The target was a transcriptional regulator from an unclassified Microbacterium.

Target sequence: MSRAESTDPVARLNDTFAPSVAFGLMAVLNDGADLEVETLRRIFPGDADGLRDAIRRLEAQRFVVVDRRLLRATGGDWVRTTPKGRAAFAAHLAALREIAWADEG

Starting minibinder: MPTEAEFDAAFRALWASSPDRREFRRGLAELRARFSRRPMERFERRQERRVYDRLRGRLPDSKAAQYARAFVFFVFDLGDALLRAR

Backbone model:
């Protein structure tokens, strides 16, 4: 097992979270609450395609689950994070924090 | 009159002492209430620039900008975004 890159915070960044909407989705969902897609559209206005792509991207990595069997309103779907997604996002945030303040003396 | 340097010092102390994100957000709201908007905005842009500058040259510039903006959003803007969603 190699740990050579584990000390470099840039190497610990996760490209899945690079798009701003994907990052923002994990940030708003990180507290464990699920949110309706319509609510997410209010948080990320004017970018319906970007939101859809971000959800698909996160779901493909199993970082979120989309619950399509509950009909609640127009839009219909709810999104929540998984333990895997929350752990991955926490590691990503730790790396970003180190990058931002690595030379804070 | 509060300065950017005073905000910076208080922010770093808050970040170091907060046990979780909820407590950090609460403390940040209290801190922001005590400072005028311009020093806070200048500090936020400086943080974005710092993250970008440390990433450029190691990552494509557009990705470095994405991560820098994401960091600033997470630290400074998330609470307001959540309020807009309620």
């Amino acid at each position: 097992m190699s740990r050579a890159e584990s000390t470099d915070p840039v190497a610990r960044l996760n490209d899945t979270f690079a798009p701003s909407v994907a990052f923002g989705l994990m940030a708003v969902l990180n507290d464990g609450a699920d949110l309706e897609v319509e609510t997410l559209r209010r948080i990320f206005p004017g970018d319906a395609d970007g939101l859809r792509d971000a959800i698909r991207r996160l779901e493909a990595q199993r970082f979120v689950v989309v619950d399509r069997r509950l009909l609640r309103a127009t839009g219909g779907d709810w999104v929540r994070t998984t333990p895997k997604g929350r752990a991955a996002f926490a590691a990503h945030l730790a790396a970003l924090r180190e990058i931002a303040w690595a030379d804070e003396g | 009159m509060p300065t950017e340097a005073e905000f910076d010092a208080a922010f770093r102390a808050l970040w170091a002492s907060s046990p979780d994100r909820r407590e950090f957000r609460r403390g940040l709201a209290e801190l922001r209430a005590r400072f005028s908007r311009r020093p806070m905005e200048r500090f936020e842009r400086r943080q974005e620039r710092r993250v970008y500058d440390r990433l450029r040259g190691r990552l494509p510039d557009s990705k470095a900008a994405q991560y820098a903006r994401a960091f600033v959003f997470f630290v400074f803007d998330l609470g307001d975004a959540l309020l807009r969603a309620r």

Every structure and effect reported here rests on computational prediction, not measurement.

Round 1 made the replacement W15F in the binder's first helix, where Trp15 lay against the target's Arg97 and Trp101. Predicted affinity fell. Phe15 kept Arg97 but lost Trp101, suggesting that the smaller ring could not span both. The starting design remained the current lead.

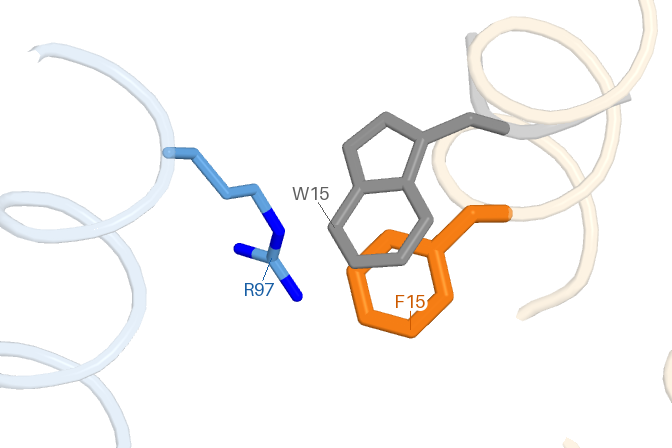
W15F near target Arg97, with the old binder overlaid on the new pose, the old side chain gray, the new one orange and target residues blue. Dashes in these pictures mark polar contacts in a single prediction; the text follows the consensus of the predictions, so the two can differ.

Round 2 tried L55M/R58L/Y67D. Binder Leu55, in helix 3, touched the target's Val10 and Ile99, and loop residue Arg58 met target Asp8 and Val10. In helix 4, Tyr67 nestled among the target's Leu13, Ala18, His92 and Leu96, hydrogen bonding to Asp15 and the Asn14 backbone. The trio was predicted to diminish binding sharply and was dropped. No reliable pose emerged, but placing a carboxylate in a largely nonpolar pocket was one plausible cause.

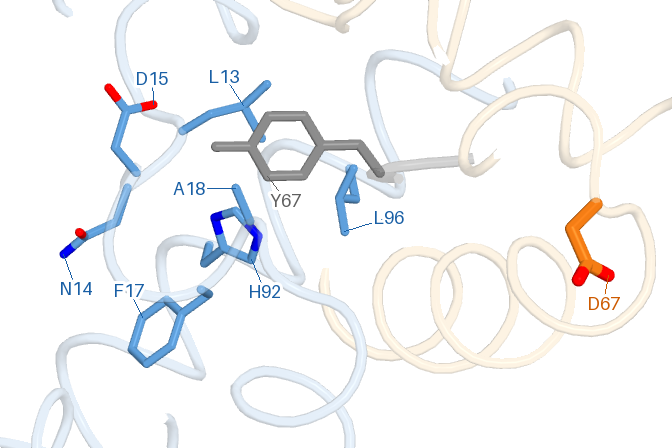
Y67D overlaid on the earlier pose, near target Leu13, Asp15, Ala18 and His92.

Round 3 combined R21N/Q47E/R50I. The binder's loop residue Arg21 grazed target Asn30 and Leu93. In helix 3, Gln47 hydrogen bonded to target Trp101, while Arg50 engaged the target's Ala100 backbone, Asp103 and Glu104. Predicted affinity hardly moved, so the current lead stayed. Asn21 remained marginal, and Glu47 and Ile50 gave up the polar links, which apparently contributed little.

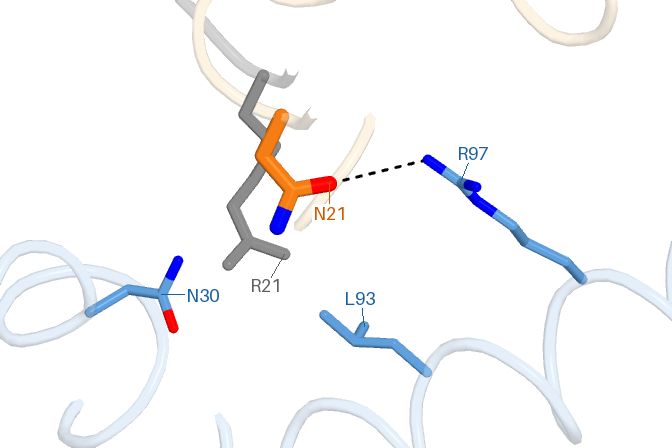
R21N beside target Asn30, Leu93 and Arg97.

In round 4 came F11Y/R50K/L55F, altering the binder's Phe11, which rested on target Trp101 from helix 1, along with Arg50's polar links and Leu55's contact with target Val10 and Ile99. The variant underperformed in silico and was set aside. Its pose was too uncertain to interpret, though a phenyl ring may have crowded the leucine's space.

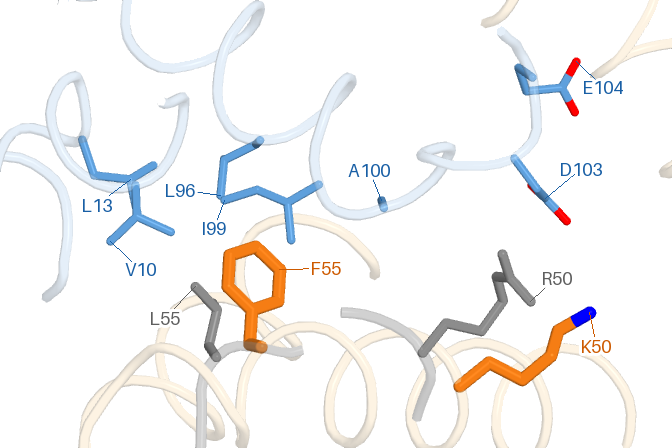
L55F and R50K with target Val10, Ile99, Asp103 and Glu104.

Round 5 tested R25Y/A85Y. Binder Arg25, in helix 2, formed a salt bridge with target Asp31, and Ala85, at the end of helix 4, touched target Ile43. Predicted binding was essentially unchanged, and neither replacement was kept. Tyr25 found no lasting partner, while Tyr85 added packing and a backbone hydrogen bond with target Arg42. Loss and gain may have cancelled, or both may have been minor.

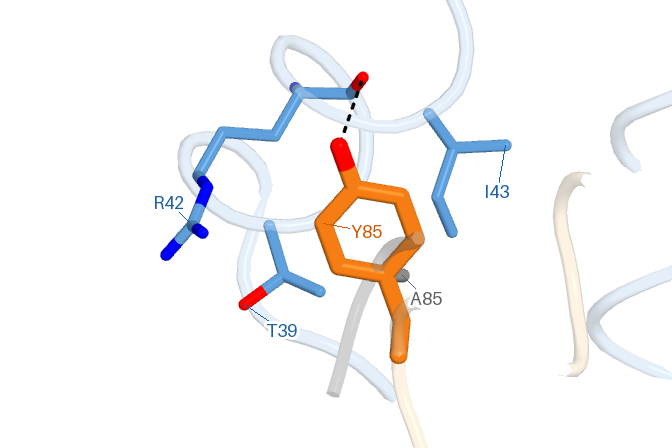
A85Y beside target Thr39, Arg42 and Ile43.

Round 6 introduced F11M/R12K/R58E at binder positions that contacted the target's Trp101, Glu104, and Asp8 and Val10, respectively. The variant roughly matched the current lead in silico and did not replace it. Met11 and Lys12 both leaned on target Trp101, and Glu58 retained Val10 while facing Asp8's like charge. That salt bridge seemed dispensable, unless the other replacements compensated.

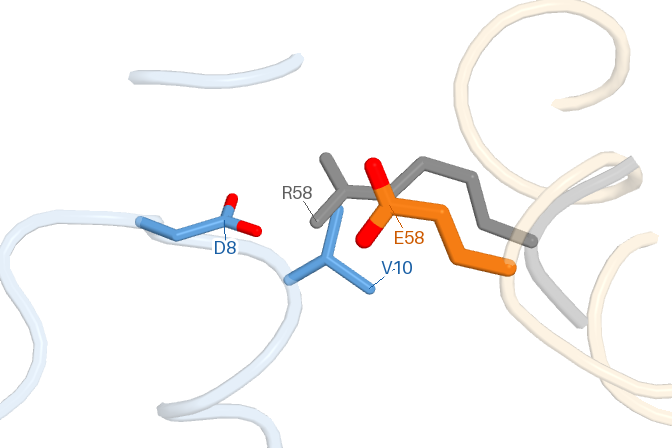
R58E next to target Asp8 and Val10.

Round 7 applied R50E/R58H/Y67F, replacing two binder arginines paired with target acids and removing the tyrosine hydroxyl near target Asn14 and Asp15. This set was predicted to destabilize the complex severely and was discarded. Without a trustworthy pose, no single cause stood out, although Glu50 could have repelled the target's Asp103 and Glu104.

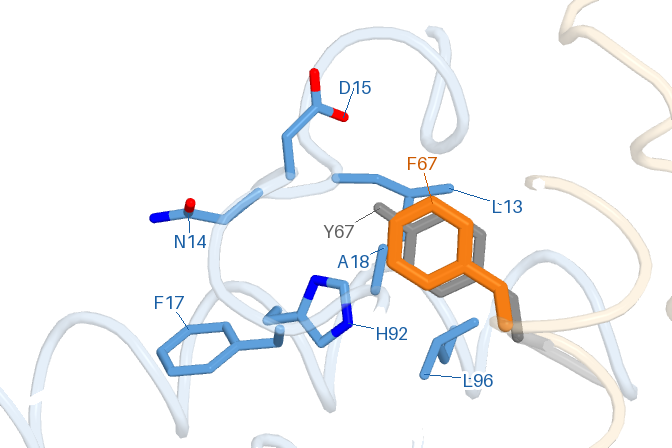
Y67F among target Leu13, Asn14, Asp15 and His92.

Round 8 made the single replacement R25P, at the helix 2 arginine that paired with target Asp31. Predicted affinity rose sharply, and this became the current lead. Pro25 made no persistent target contact, but the pose shifted: binder Trp15 reached the target's Leu93 and Leu96, and binder Tyr67 bonded to the target's Asp15 backbone. Tyrosine had also removed the salt bridge in round 5, without a net benefit, so proline probably acted by reshaping the binder's backbone.

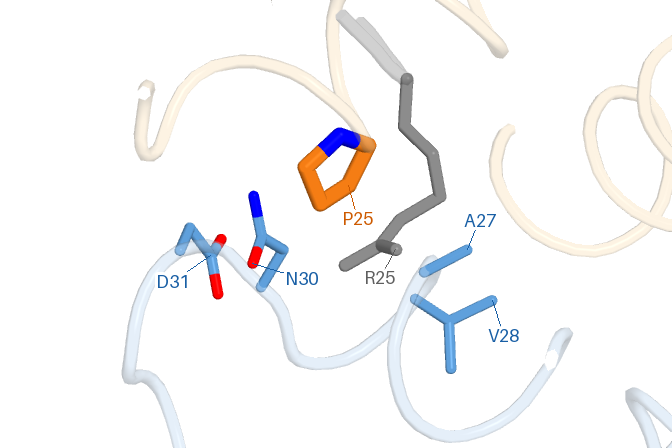
R25P near target Ala27, Val28, Asn30 and Asp31, with the old binder overlaid on the new pose.

Round 9 tried Q66E in helix 4, where binder Gln66 lay against target Ala18. The variant was predicted to bind far more weakly and was not kept. Glu66 still touched Ala18, but the pose moved, undoing the recently gained contacts with the target's Leu96 and Asp15 backbone. A negative charge may have been costly against this nonpolar spot.

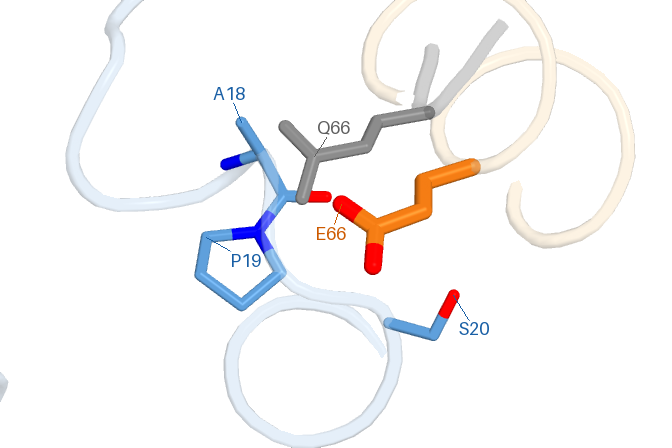
Q66E beside target Ala18, Pro19 and Ser20.

Round 10 brought D8F/R12A/P39E. In the binder's first helix, Asp8 only brushed target Trp101, while Arg12 lay on that ring and paired with target Glu104. Pro39, in helix 3, had no regular target partner. Together the replacements were predicted to boost binding, and all three were carried forward. Phe8 settled onto Trp101 as binder Phe11 withdrew, Ala12 made only glancing contact, and Glu39 made none consistently. Binder Arg21 also gained a hydrogen bond to the target's Val28 backbone. Aromatic packing was an appealing explanation, but no replacement was tested alone.

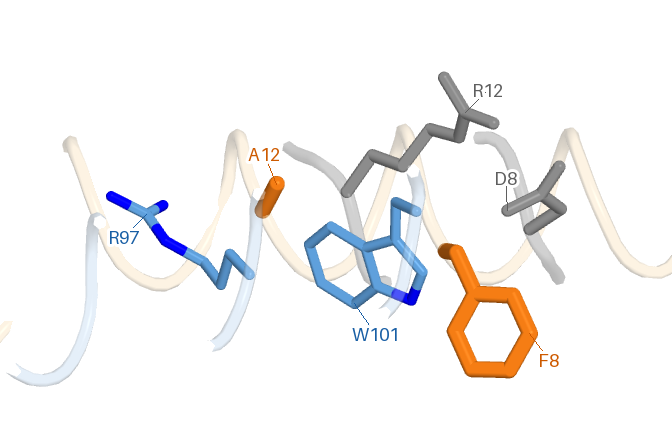
R12A and D8F near target Arg97 and Trp101, with the old binder overlaid on the new pose.

Round 11 tested R58P/L59D/A70V. The binder's loop residues Arg58 and Leu59 covered target Val10, with Arg58 also bridging to target Asp8, and Ala70 in helix 4 met target Phe23. Predicted affinity fell steeply, leaving the current lead in place. Val70 touched the target's Ser20 and Phe23, but both loop positions lost their hold. Uncovering Val10 probably contributed, though crowding by the new valine could not be excluded.

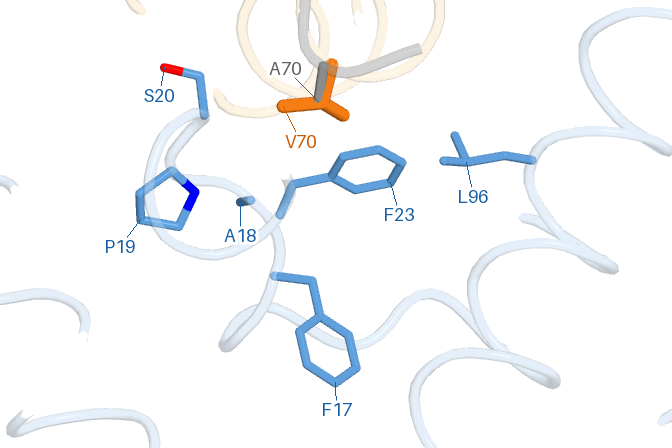
A70V near target Ala18, Ser20, Phe23 and Leu96.

Round 12 revisited W15F, with binder Trp15 now lying against target Asn30 and Leu93. The replacement was predicted to diminish binding and was dropped. Phe15 kept both partners and added target Phe89, but binder Arg21 lost its bond to the target's Val28 backbone and its packing on Asp31. The larger ring may have supported that neighboring arrangement.

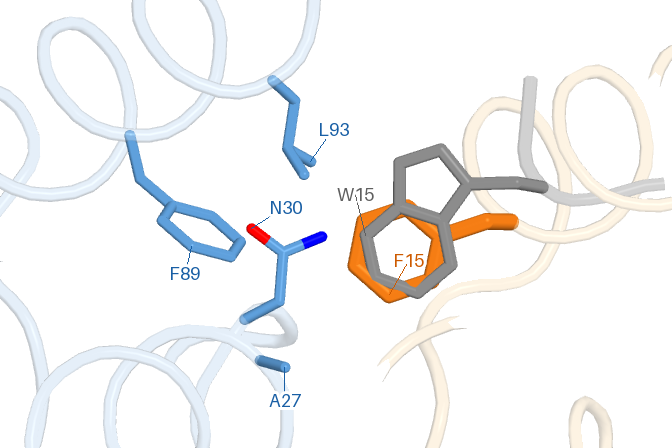
W15F among target Ala27, Asn30, Phe89 and Leu93.

Round 13 made Y67Q, where the binder's tyrosine contacted target Leu13, Ala18 and His92 and hydrogen bonded to Asn14 and Asp15. It underperformed the current lead in silico, so tyrosine stayed. Gln67 touched Ala18 and bonded to His92 but lost Leu13, suggesting that a flexible amide could not fill the pocket as a ring did.

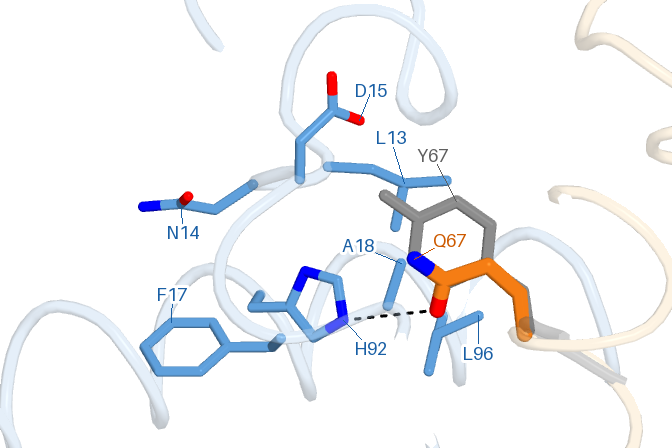
Y67Q with target Leu13, Asp15, Ala18 and His92.

Round 14 paired A16D/R86Q, in the binder's first helix and at its tail, neither previously in sustained contact with the target. The pair was predicted to stabilize the complex and joined the current lead. Asp16 formed a salt bridge with target Arg97, binder Phe71 picked up target Leu93, and Gln86 stayed unengaged. The new charge pair was the likelier contributor, although the two replacements were never separated.

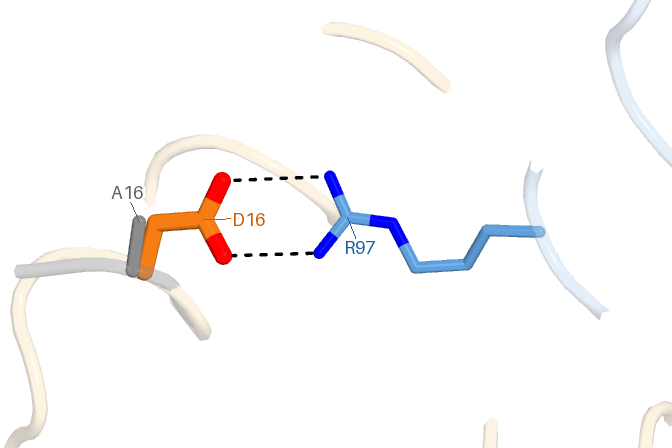
A16D beside target Arg97.

Round 15 tried Y67F alone. By now, binder Tyr67 sat against target Leu13, Ala18 and His92 without its earlier hydrogen bonds. Predicted affinity held about level, and the current lead was retained. Phe67 made the same contacts, implying that the ring mattered more than the hydroxyl in this pose.

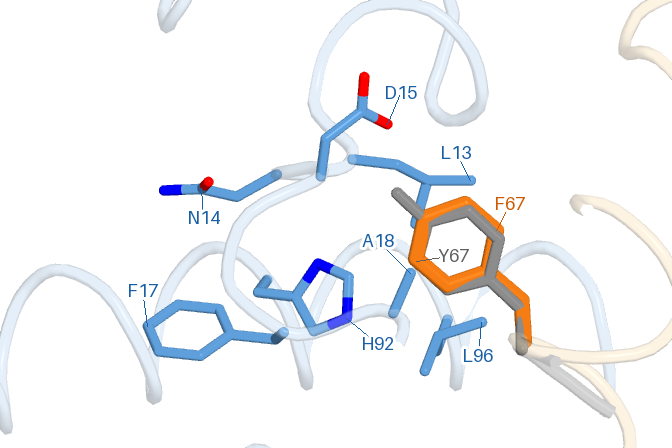
Y67F surrounded by target Leu13, Ala18, His92 and Leu96.

Round 16 tested F11M, where the binder's Phe11 only skimmed target Trp101. The variant was predicted to bind more weakly and was set aside. Met11 moved onto Trp101, but binder Phe8 lost it, and binder Arg21 lost its salt bridge to target Asp31. Methionine had been tolerated in round 6's combination, before Phe8 existed, so the two may have competed for one surface.

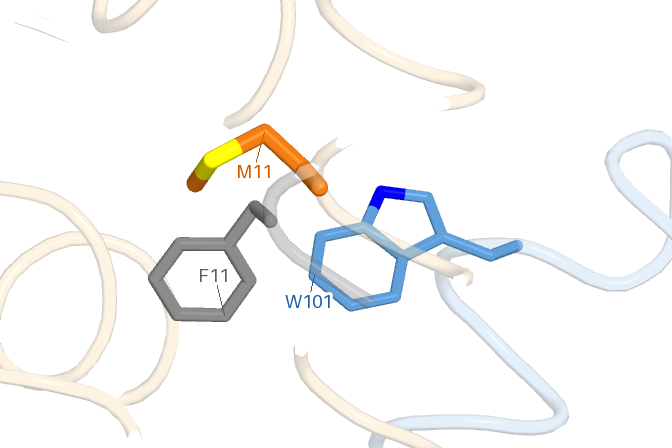
F11M near target Trp101, with the old binder overlaid on the new pose.

The best design was the one from round 14, carrying D8F/R12A/A16D/R25P/P39E/R86Q. It was predicted to bind far more tightly than the starting design, with a confidently modelled interface.

Final sequence: MPTEAEFFAAFAALWDSSPDRREFPRGLAELRARFSRREMERFERRQERRVYDRLRGRLPDSKAAQYARAFVFFVFDLGDALLRAQ

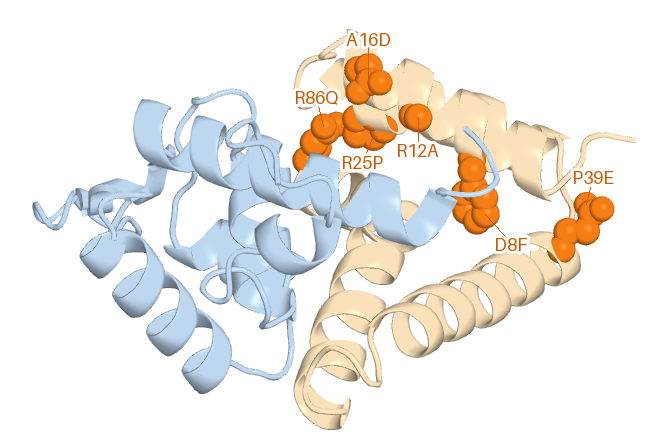
The final complex, with the target pale blue, the binder pale orange and side chains that differ from the start as orange spheres.

Overall, the predictions favored a broad nonpolar face on the binder's helix 4. Position 67 suited an aromatic ring, tyrosine or phenylalanine, against the target's Leu13, Ala18 and His92. Binder Phe71, Phe73, Phe74, Leu78 and Leu82, never varied here, covered the target helices bearing Phe23 and Leu93. Binder Leu55 and Leu59 supplied aliphatic cover for target Val10.

Around that core, the models favored tryptophan at binder position 15 and proline at 25, the one replacement shown to help on its own. The favored combinations also placed an aromatic residue at binder position 8 against target Trp101, and an acid at 16 opposite target Arg97.

The predictions argued against glutamate at binder position 66, glutamine at 67, and methionine at 11 once Phe8 was present. Less certainly, because they came in combinations, they disfavored acids at 50, 59 and 67. Several of the original salt bridges appeared expendable, whereas new negative charges at snug nonpolar contacts tended to accompany the largest predicted losses.